# Side-chain changes in a minibinder against a flavin reductase-like protein

Target sequence: MFPTGVVAVCAMDEGKPVGMAVNSFSSVSLEPALVSVCVANTSSTWPRLKKSANIGLSVLGADQESLSRKLSSRHGDRFEGVEWTVNDDGALFIEGATLWLDCRVHDQLRGGDHEIILFEVLQSHLFPQVPPLVFHQSKYLGLAHAS

Starting binder sequence: GLEELYYKIVYLQLMIIVLQNMIRLNKDAEEFYELARDFDEEADEAERMVERDVDDEDEARELREYLEMMRRKVDEMRRIVDRRN

The target is a flavin reductase like domain-containing protein, possibly just one domain of it, and the binder is a helical minibinder of 85 residues. All structures and binding outcomes here are computed, with nothing measured by experiment.

Binder helix 1 runs from the target's loops around P3 and P132, across a hydrophobic strand surface that includes V35, V59, L99 and L101, to the strand at V121–S124. Binder helix 3 meets target F2 and L30. Each variant is compared with the working design, the best so far, which is initially the starting sequence.

## 1. L14F/I17E

L14F/I17E scores far below the working design and is dropped. Binder L14 normally rests against target V59 and L99, and binder I17 against target F25, V35 and L101. The variant cannot be placed reliably, so its contacts are unknown. Burying a carboxylate in this greasy patch is a likely cost, though the larger phenylalanine could also interfere.

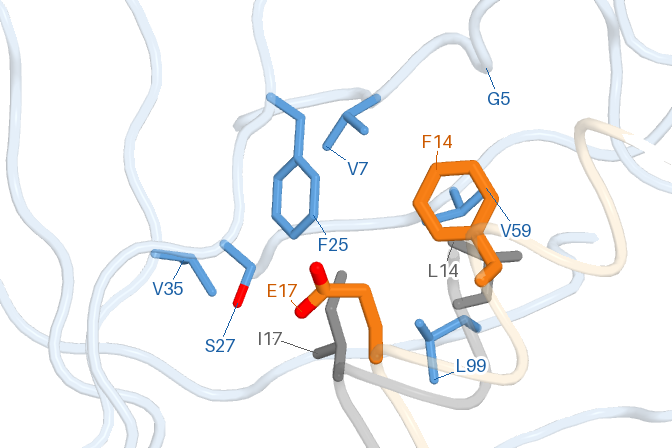
L14F/I17E near target F25, V35, V59 and L99, with old side chains gray, new ones orange and target residues blue. Dashes in these pictures mark polar contacts in a single prediction; the discussion ignores those that don't recur across predictions.

## 2. Y6F/I17H

With Y6F/I17H, computed binding goes down sharply, and neither change is kept. Again there is no dependable model of the complex. Binder Y6, which lies against target P3, H136 and L141, loses only its hydroxyl. Putting a polar ring in place of binder I17 is the more drastic change and the likelier cause.

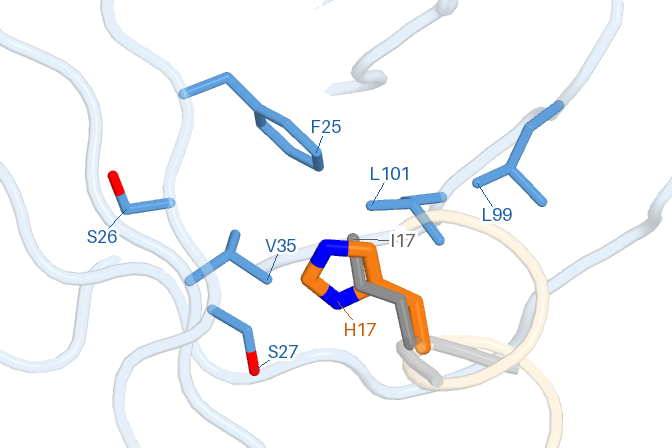
I17H with target F25, V35, L99 and L101.

## 3. Y6D/L14N/N21F/M77L

Y6D/L14N/N21F/M77L is predicted to impair binding, so the working design stays. Binder D6 loses target H136, and binder N14 loses target V59, while binder L77 still meets target L30. Binder F21 lies along target V121–S124 but cannot make the asparagine's hydrogen bonds to that strand. Reduced hydrophobic coverage and lost hydrogen bonding may both contribute.

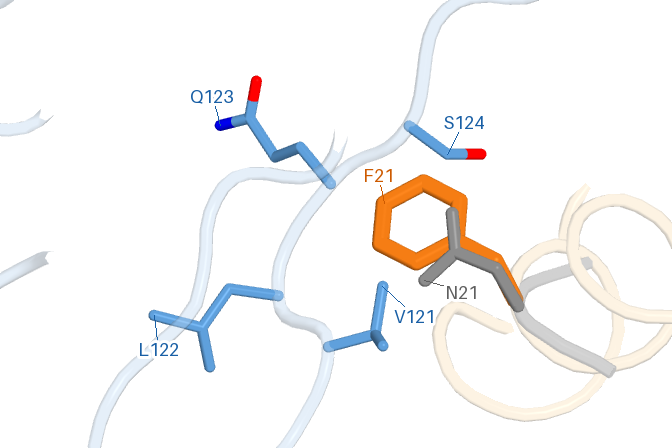
N21F beside target V121, L122, Q123 and S124.

## 4. V10M/Q13W

The modelled interface deteriorates badly with V10M/Q13W, which is discarded. At binder position 10, methionine reaches target G5 but gives up target P3 and V134. Binder W13 meets target S26 and S27, replacing the glutamine's hydrogen bond to the target P3 backbone. Binder Y6 and I9 also lose contacts, suggesting that the added bulk unseats this end of the helix.

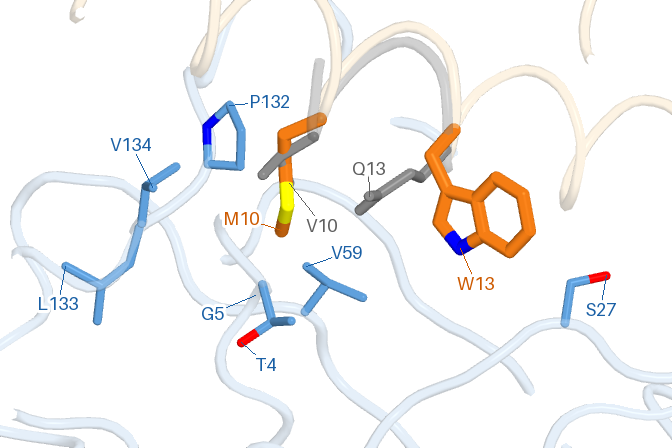
V10M/Q13W with target T4, G5, S27, P132 and V134.

## 5. Q20Y/Y66I

Q20Y/Y66I is expected to hurt binding greatly and is not carried forward. Binder Y20 contacts target S29 and L30 but lacks the glutamine's hydrogen bond to target S27. Binder I66 still reaches target F2. Binder I9 and Q13 both lose their hold on target P3, so one or both changes may shift how the binder sits.

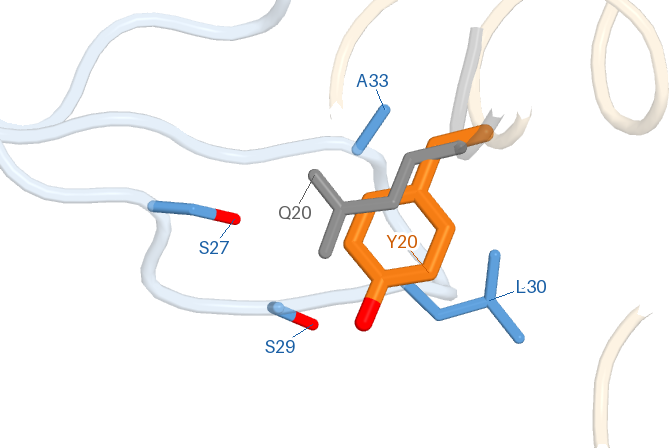
Q20Y among target S27, S29, L30 and A33.

## 6. R24S/E76R

R24S/E76R is predicted to improve binding and becomes the working design. Binder R24 forms a salt bridge with target E120 and contacts target L122, but also sits near the positive target R104. Serine gives all this up and only grazes target A33. Binder R76 makes fuller contact with target L30 than the glutamate does.

Hydrogen bonds appear from binder Y6 to target H136 and from binder Q20 to the target S29 backbone, and binder L25 meets target Q123. Relief of charge repulsion may outweigh the lost salt bridge, though neither change is tested alone.

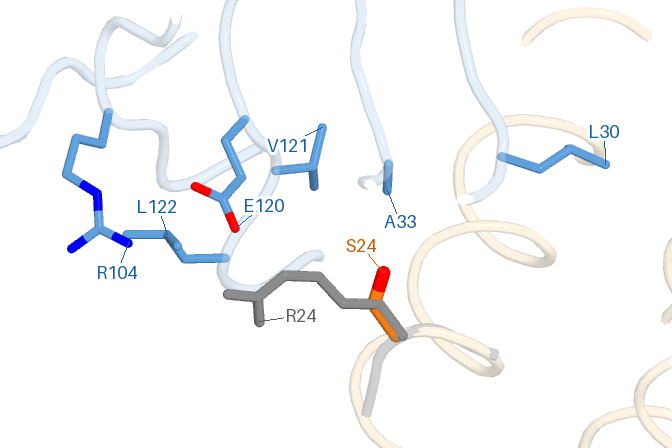
R24S with target A33, R104, E120 and L122.

## 7. E3Y/N21L/S24A

For E3Y/N21L/S24A, computed binding goes down steeply, leaving the working design as it is. Binder Y3 gains target L141 and A144, and binder A24 settles against target A33. Binder L21, however, retains only target V121 and makes no hydrogen bonds to the strand. Binder I17 also loses target V35 and L101, which suggests that polar anchoring at position 21 helps seat the helix.

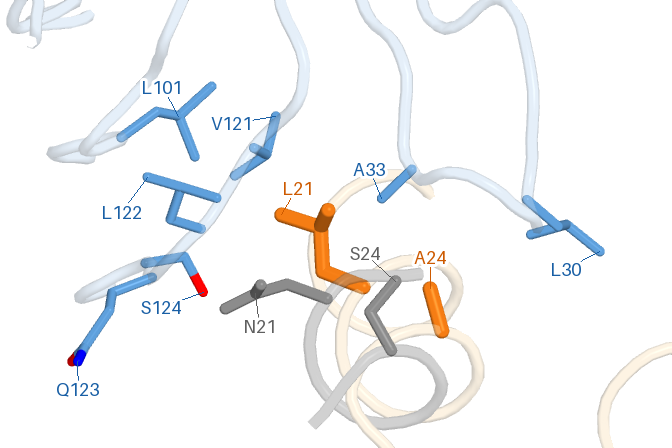
N21L/S24A with target A33, L101 and V121–S124.

## 8. V18L/I23V/L63M

V18L/I23V/L63M scores far below the working design and is set aside. Binder L18 keeps target L126 but loses target L99, and binder M63 only brushes target F2. Binder position 23 remains marginal to target E31, while binder N21 and L25 lose target Q123. All three changes preserve hydrophobicity, so shape is the probable issue.

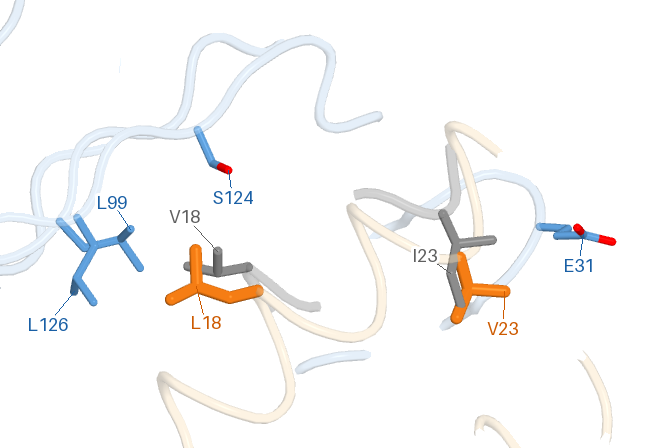
V18L/I23V with target E31, L99, S124 and L126.

## 9. Y6S/N21L/L63V/R84K

Y6S/N21L/L63V/R84K is predicted to impair binding severely and is dropped. Binder S6 keeps target P3 but no longer reaches target H136 or L141. Binder L21 stays against the target strand without hydrogen bonding, binder V63 scarcely reaches target F2, and binder K84 has no lasting contact. With losses at separate sites, no single change can be blamed.

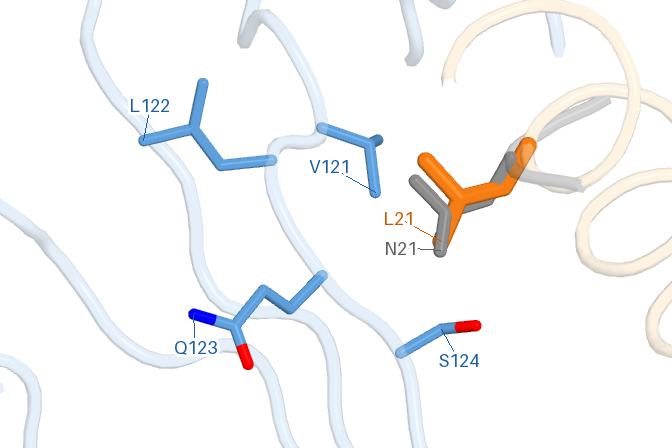
N21L alongside target V121–S124.

## 10. S24K/K73L

With S24K/K73L the modelled interface deteriorates, and the pair is not kept. Binder K24 gains a salt bridge to target E120 and a hydrogen bond to the target V121 backbone, while binder L73 gains target V28 and L30. Yet the contacts that binder Y6, Q20 and L25 acquired in variant 6 disappear. A long, positive side chain at position 24 may cost more elsewhere than it earns locally.

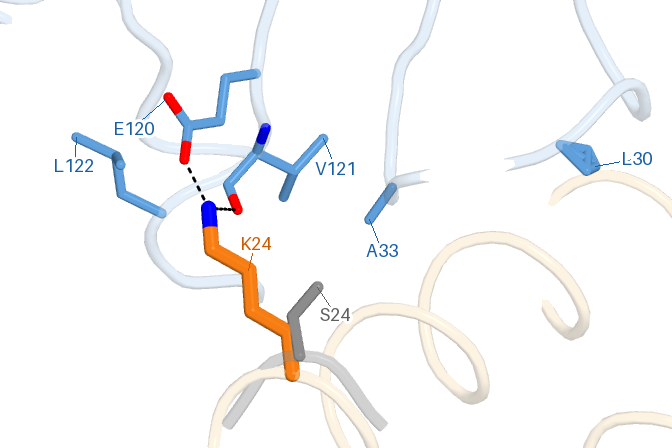
S24K with target A33, E120 and V121.

## 11. I16Q/R76F

I16Q/R76F is expected to hurt binding, so the working design stands. Binder position 16 still skims target S27, and binder F76 meets target L30 as the arginine does. Binder S24 gains a hydrogen bond to the target L30 backbone, while binder L25 loses target Q123. These contacts do not clearly explain the decline.

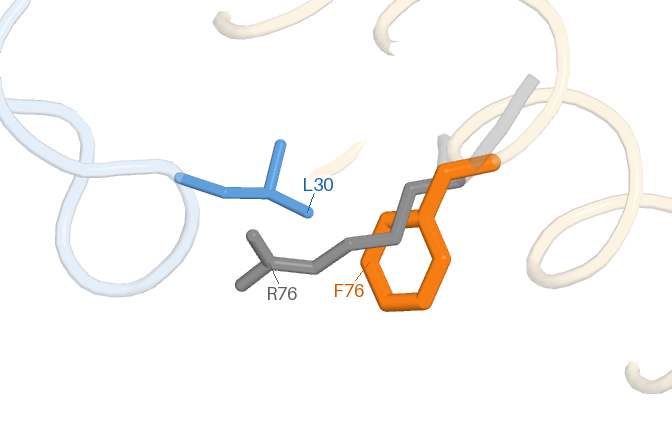
R76F next to target L30.

## 12. Y11F/L14M/I17Q/L63I

Under Y11F/L14M/I17Q/L63I, computed binding goes down, and none of the changes is retained. Binder F11 adds target P128 and binder M14 adds target F25. Binder Q17 trades target V35 for L99, bringing an amide into a hydrophobic patch. Binder I63 nearly loses target F2, and binder N21 loses its hydrogen bond to the target V121 backbone. These costs plausibly exceed the gains.

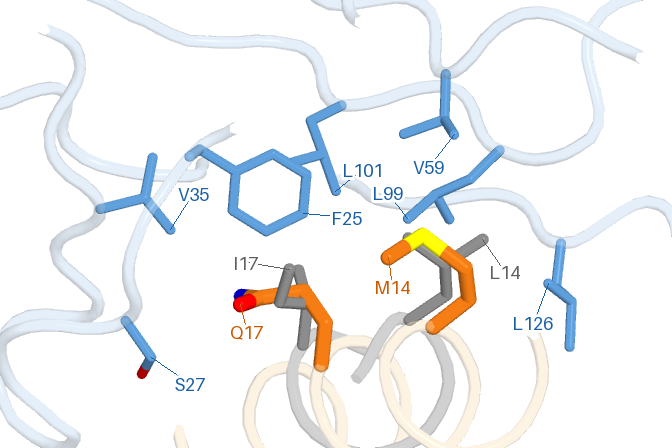
L14M/I17Q with target F25, V35, V59, L99 and L101.

## 13. Y7M/E62F/R76W

Y7M/E62F/R76W scores below the working design and is discarded. In the working design's model, binder Y7 contacts target P132, V134, L141 and L143 and hydrogen bonds to the target backbone at L141–L143. Methionine keeps only target V134. Binder F62 gains contact with target F2 and binder W76 holds target L30, but binder I9 and Q13 let go of target P3. Either region's losses could be responsible.

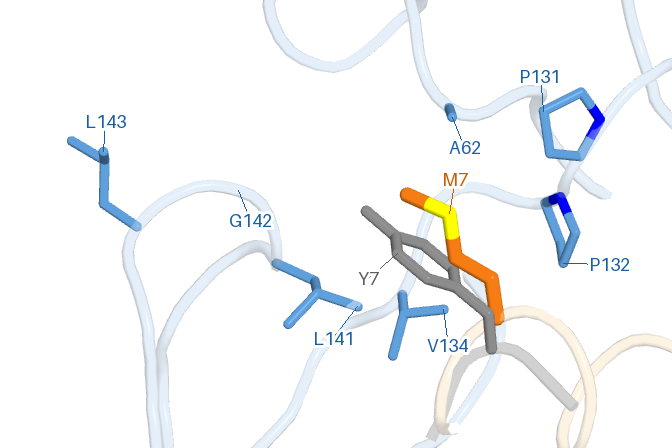
Y7M with target P132, V134 and L141–L143.

## 14. E3Y/Q20A/N21Q

With E3Y/Q20A/N21Q the modelled interface improves, making this the working design. Binder Q21 keeps a hydrogen bond to target S124 and now bonds to the target L122 backbone. Binder A20 gives up hydrogen bonds to target S27 and S29 but nestles against target L30 and A33, and binder S24 bonds to that A33 backbone. Binder Y3 meets target L141.

A small residue beside a longer amide may fit this stretch more closely. E3Y also appears in the much poorer variant 7, so it does not guarantee a gain.

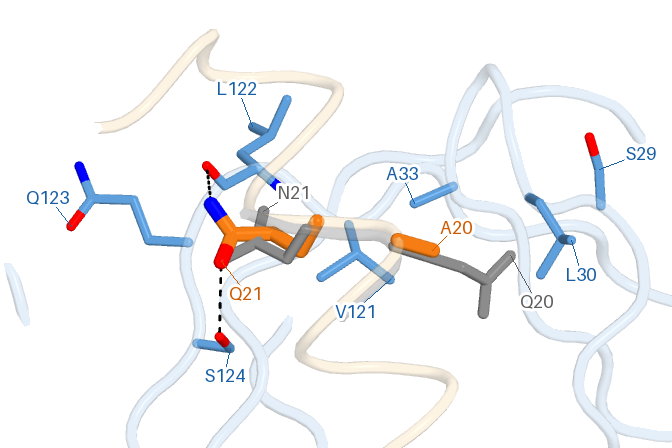
Q20A/N21Q with target L30, A33, L122 and S124.

## 15. A20M/Q21L

A20M/Q21L is expected to hurt binding substantially and is dropped. Binder M20 reaches target S27 and S29 but leaves target A33, as does the hydrogen bond from binder S24. Binder L21 forfeits the hydrogen bonds to target L122 and S124. Leucine here again accompanies a large decline, which points to a need for the amide, although other changes are always present.

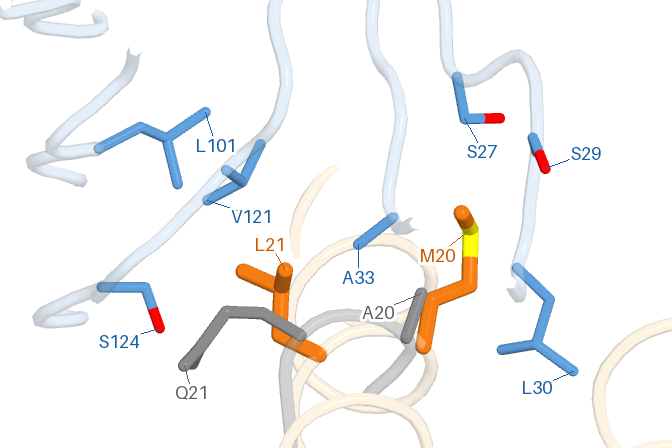
A20M/Q21L with target S27, L30, A33, V121 and S124.

## 16. Y7T/K27A/E62D/L63Y

For Y7T/K27A/E62D/L63Y, computed binding goes up, and all four changes enter the working design. Binder Y63 spans target F2 and P3, where leucine meets only F2, and binder D62 also engages target F2. Binder T7 exchanges target V134 and L143 for P132, while binder Y3 gains target G142 and A146. Binder loop position 27 has no stable contact before or after.

Better coverage of the target's N-terminus may help, and Y3 may partly take over the role of the ring removed from binder position 7.

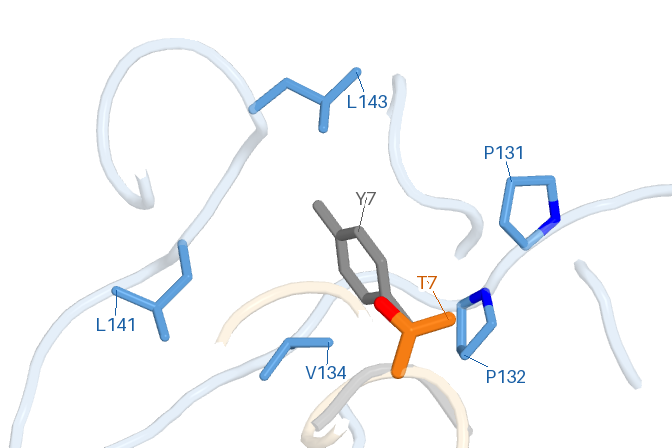
Y7T with target P132, V134 and L143.

## 17. E4A/E34R

E4A/E34R leaves predicted binding about the same, and the working design is retained. Neither binder position 4 in helix 1 nor position 34 in helix 2 holds a consistent target contact before or after, which fits the lack of effect.

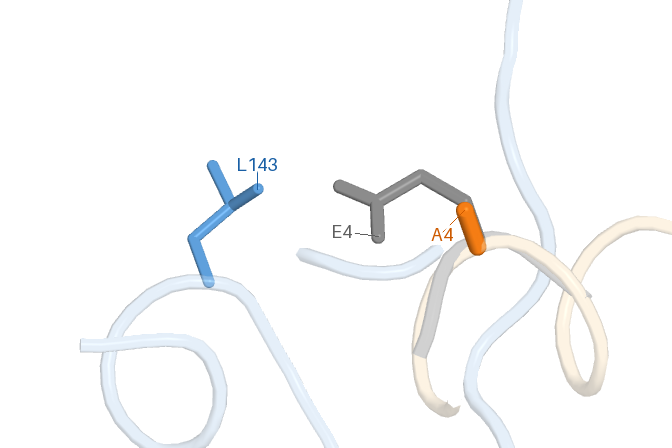
E4A with target L143.

## The final design

The best design is variant 16, which scores far above the start and has a confidently predicted interface. It carries E3Y/Y7T/Q20A/N21Q/R24S/K27A/E62D/L63Y/E76R.

Final binder sequence: GLYELYTKIVYLQLMIIVLAQMISLNADAEEFYELARDFDEEADEAERMVERDVDDEDEARDYREYLEMMRRKVDRMRRIVDRRN

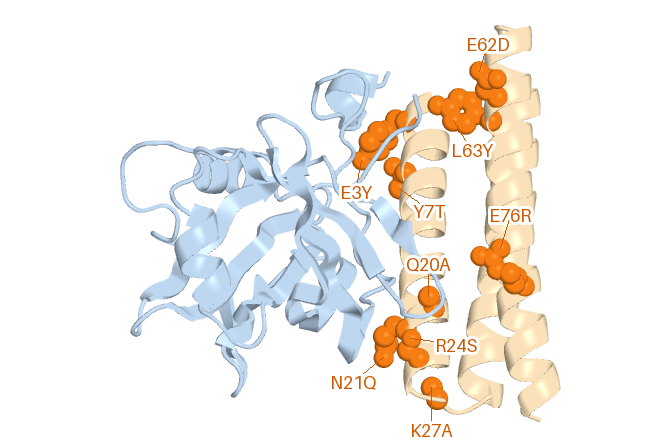
The final complex, with the target pale blue, the binder pale orange and side chains that differ from the start as orange spheres.

## What this target wants from a binder

Every variant combines changes, so preferences at single positions are inferences. The predictions favor an aliphatic core on binder helix 1: V10 against target P3, T4, P132 and V134, and binder L14, I17 and V18 over the target patch of F25, V35, V59, L99 and L101.

They also favor amides flanking that core, with binder Q13 bonding to the target P3 backbone and binder Q21 to target L122 and S124. Small binder residues, A20 and S24, suit the target's L30–A33 loop, where binder K73 and M77 also rest. Aromatic rings suit the edges: binder Y3 and Y6 near target L141, and binder Y63 and Y66 on target F2.

The predictions disfavor charged or polar residues at binder position 17, nonpolar ones at 21, extra bulk at 10, 13 and 20, and long positive side chains at 24. Even conservative hydrophobic swaps can be costly in these models, and a new local contact is a poor guide when the rest of the interface loosens.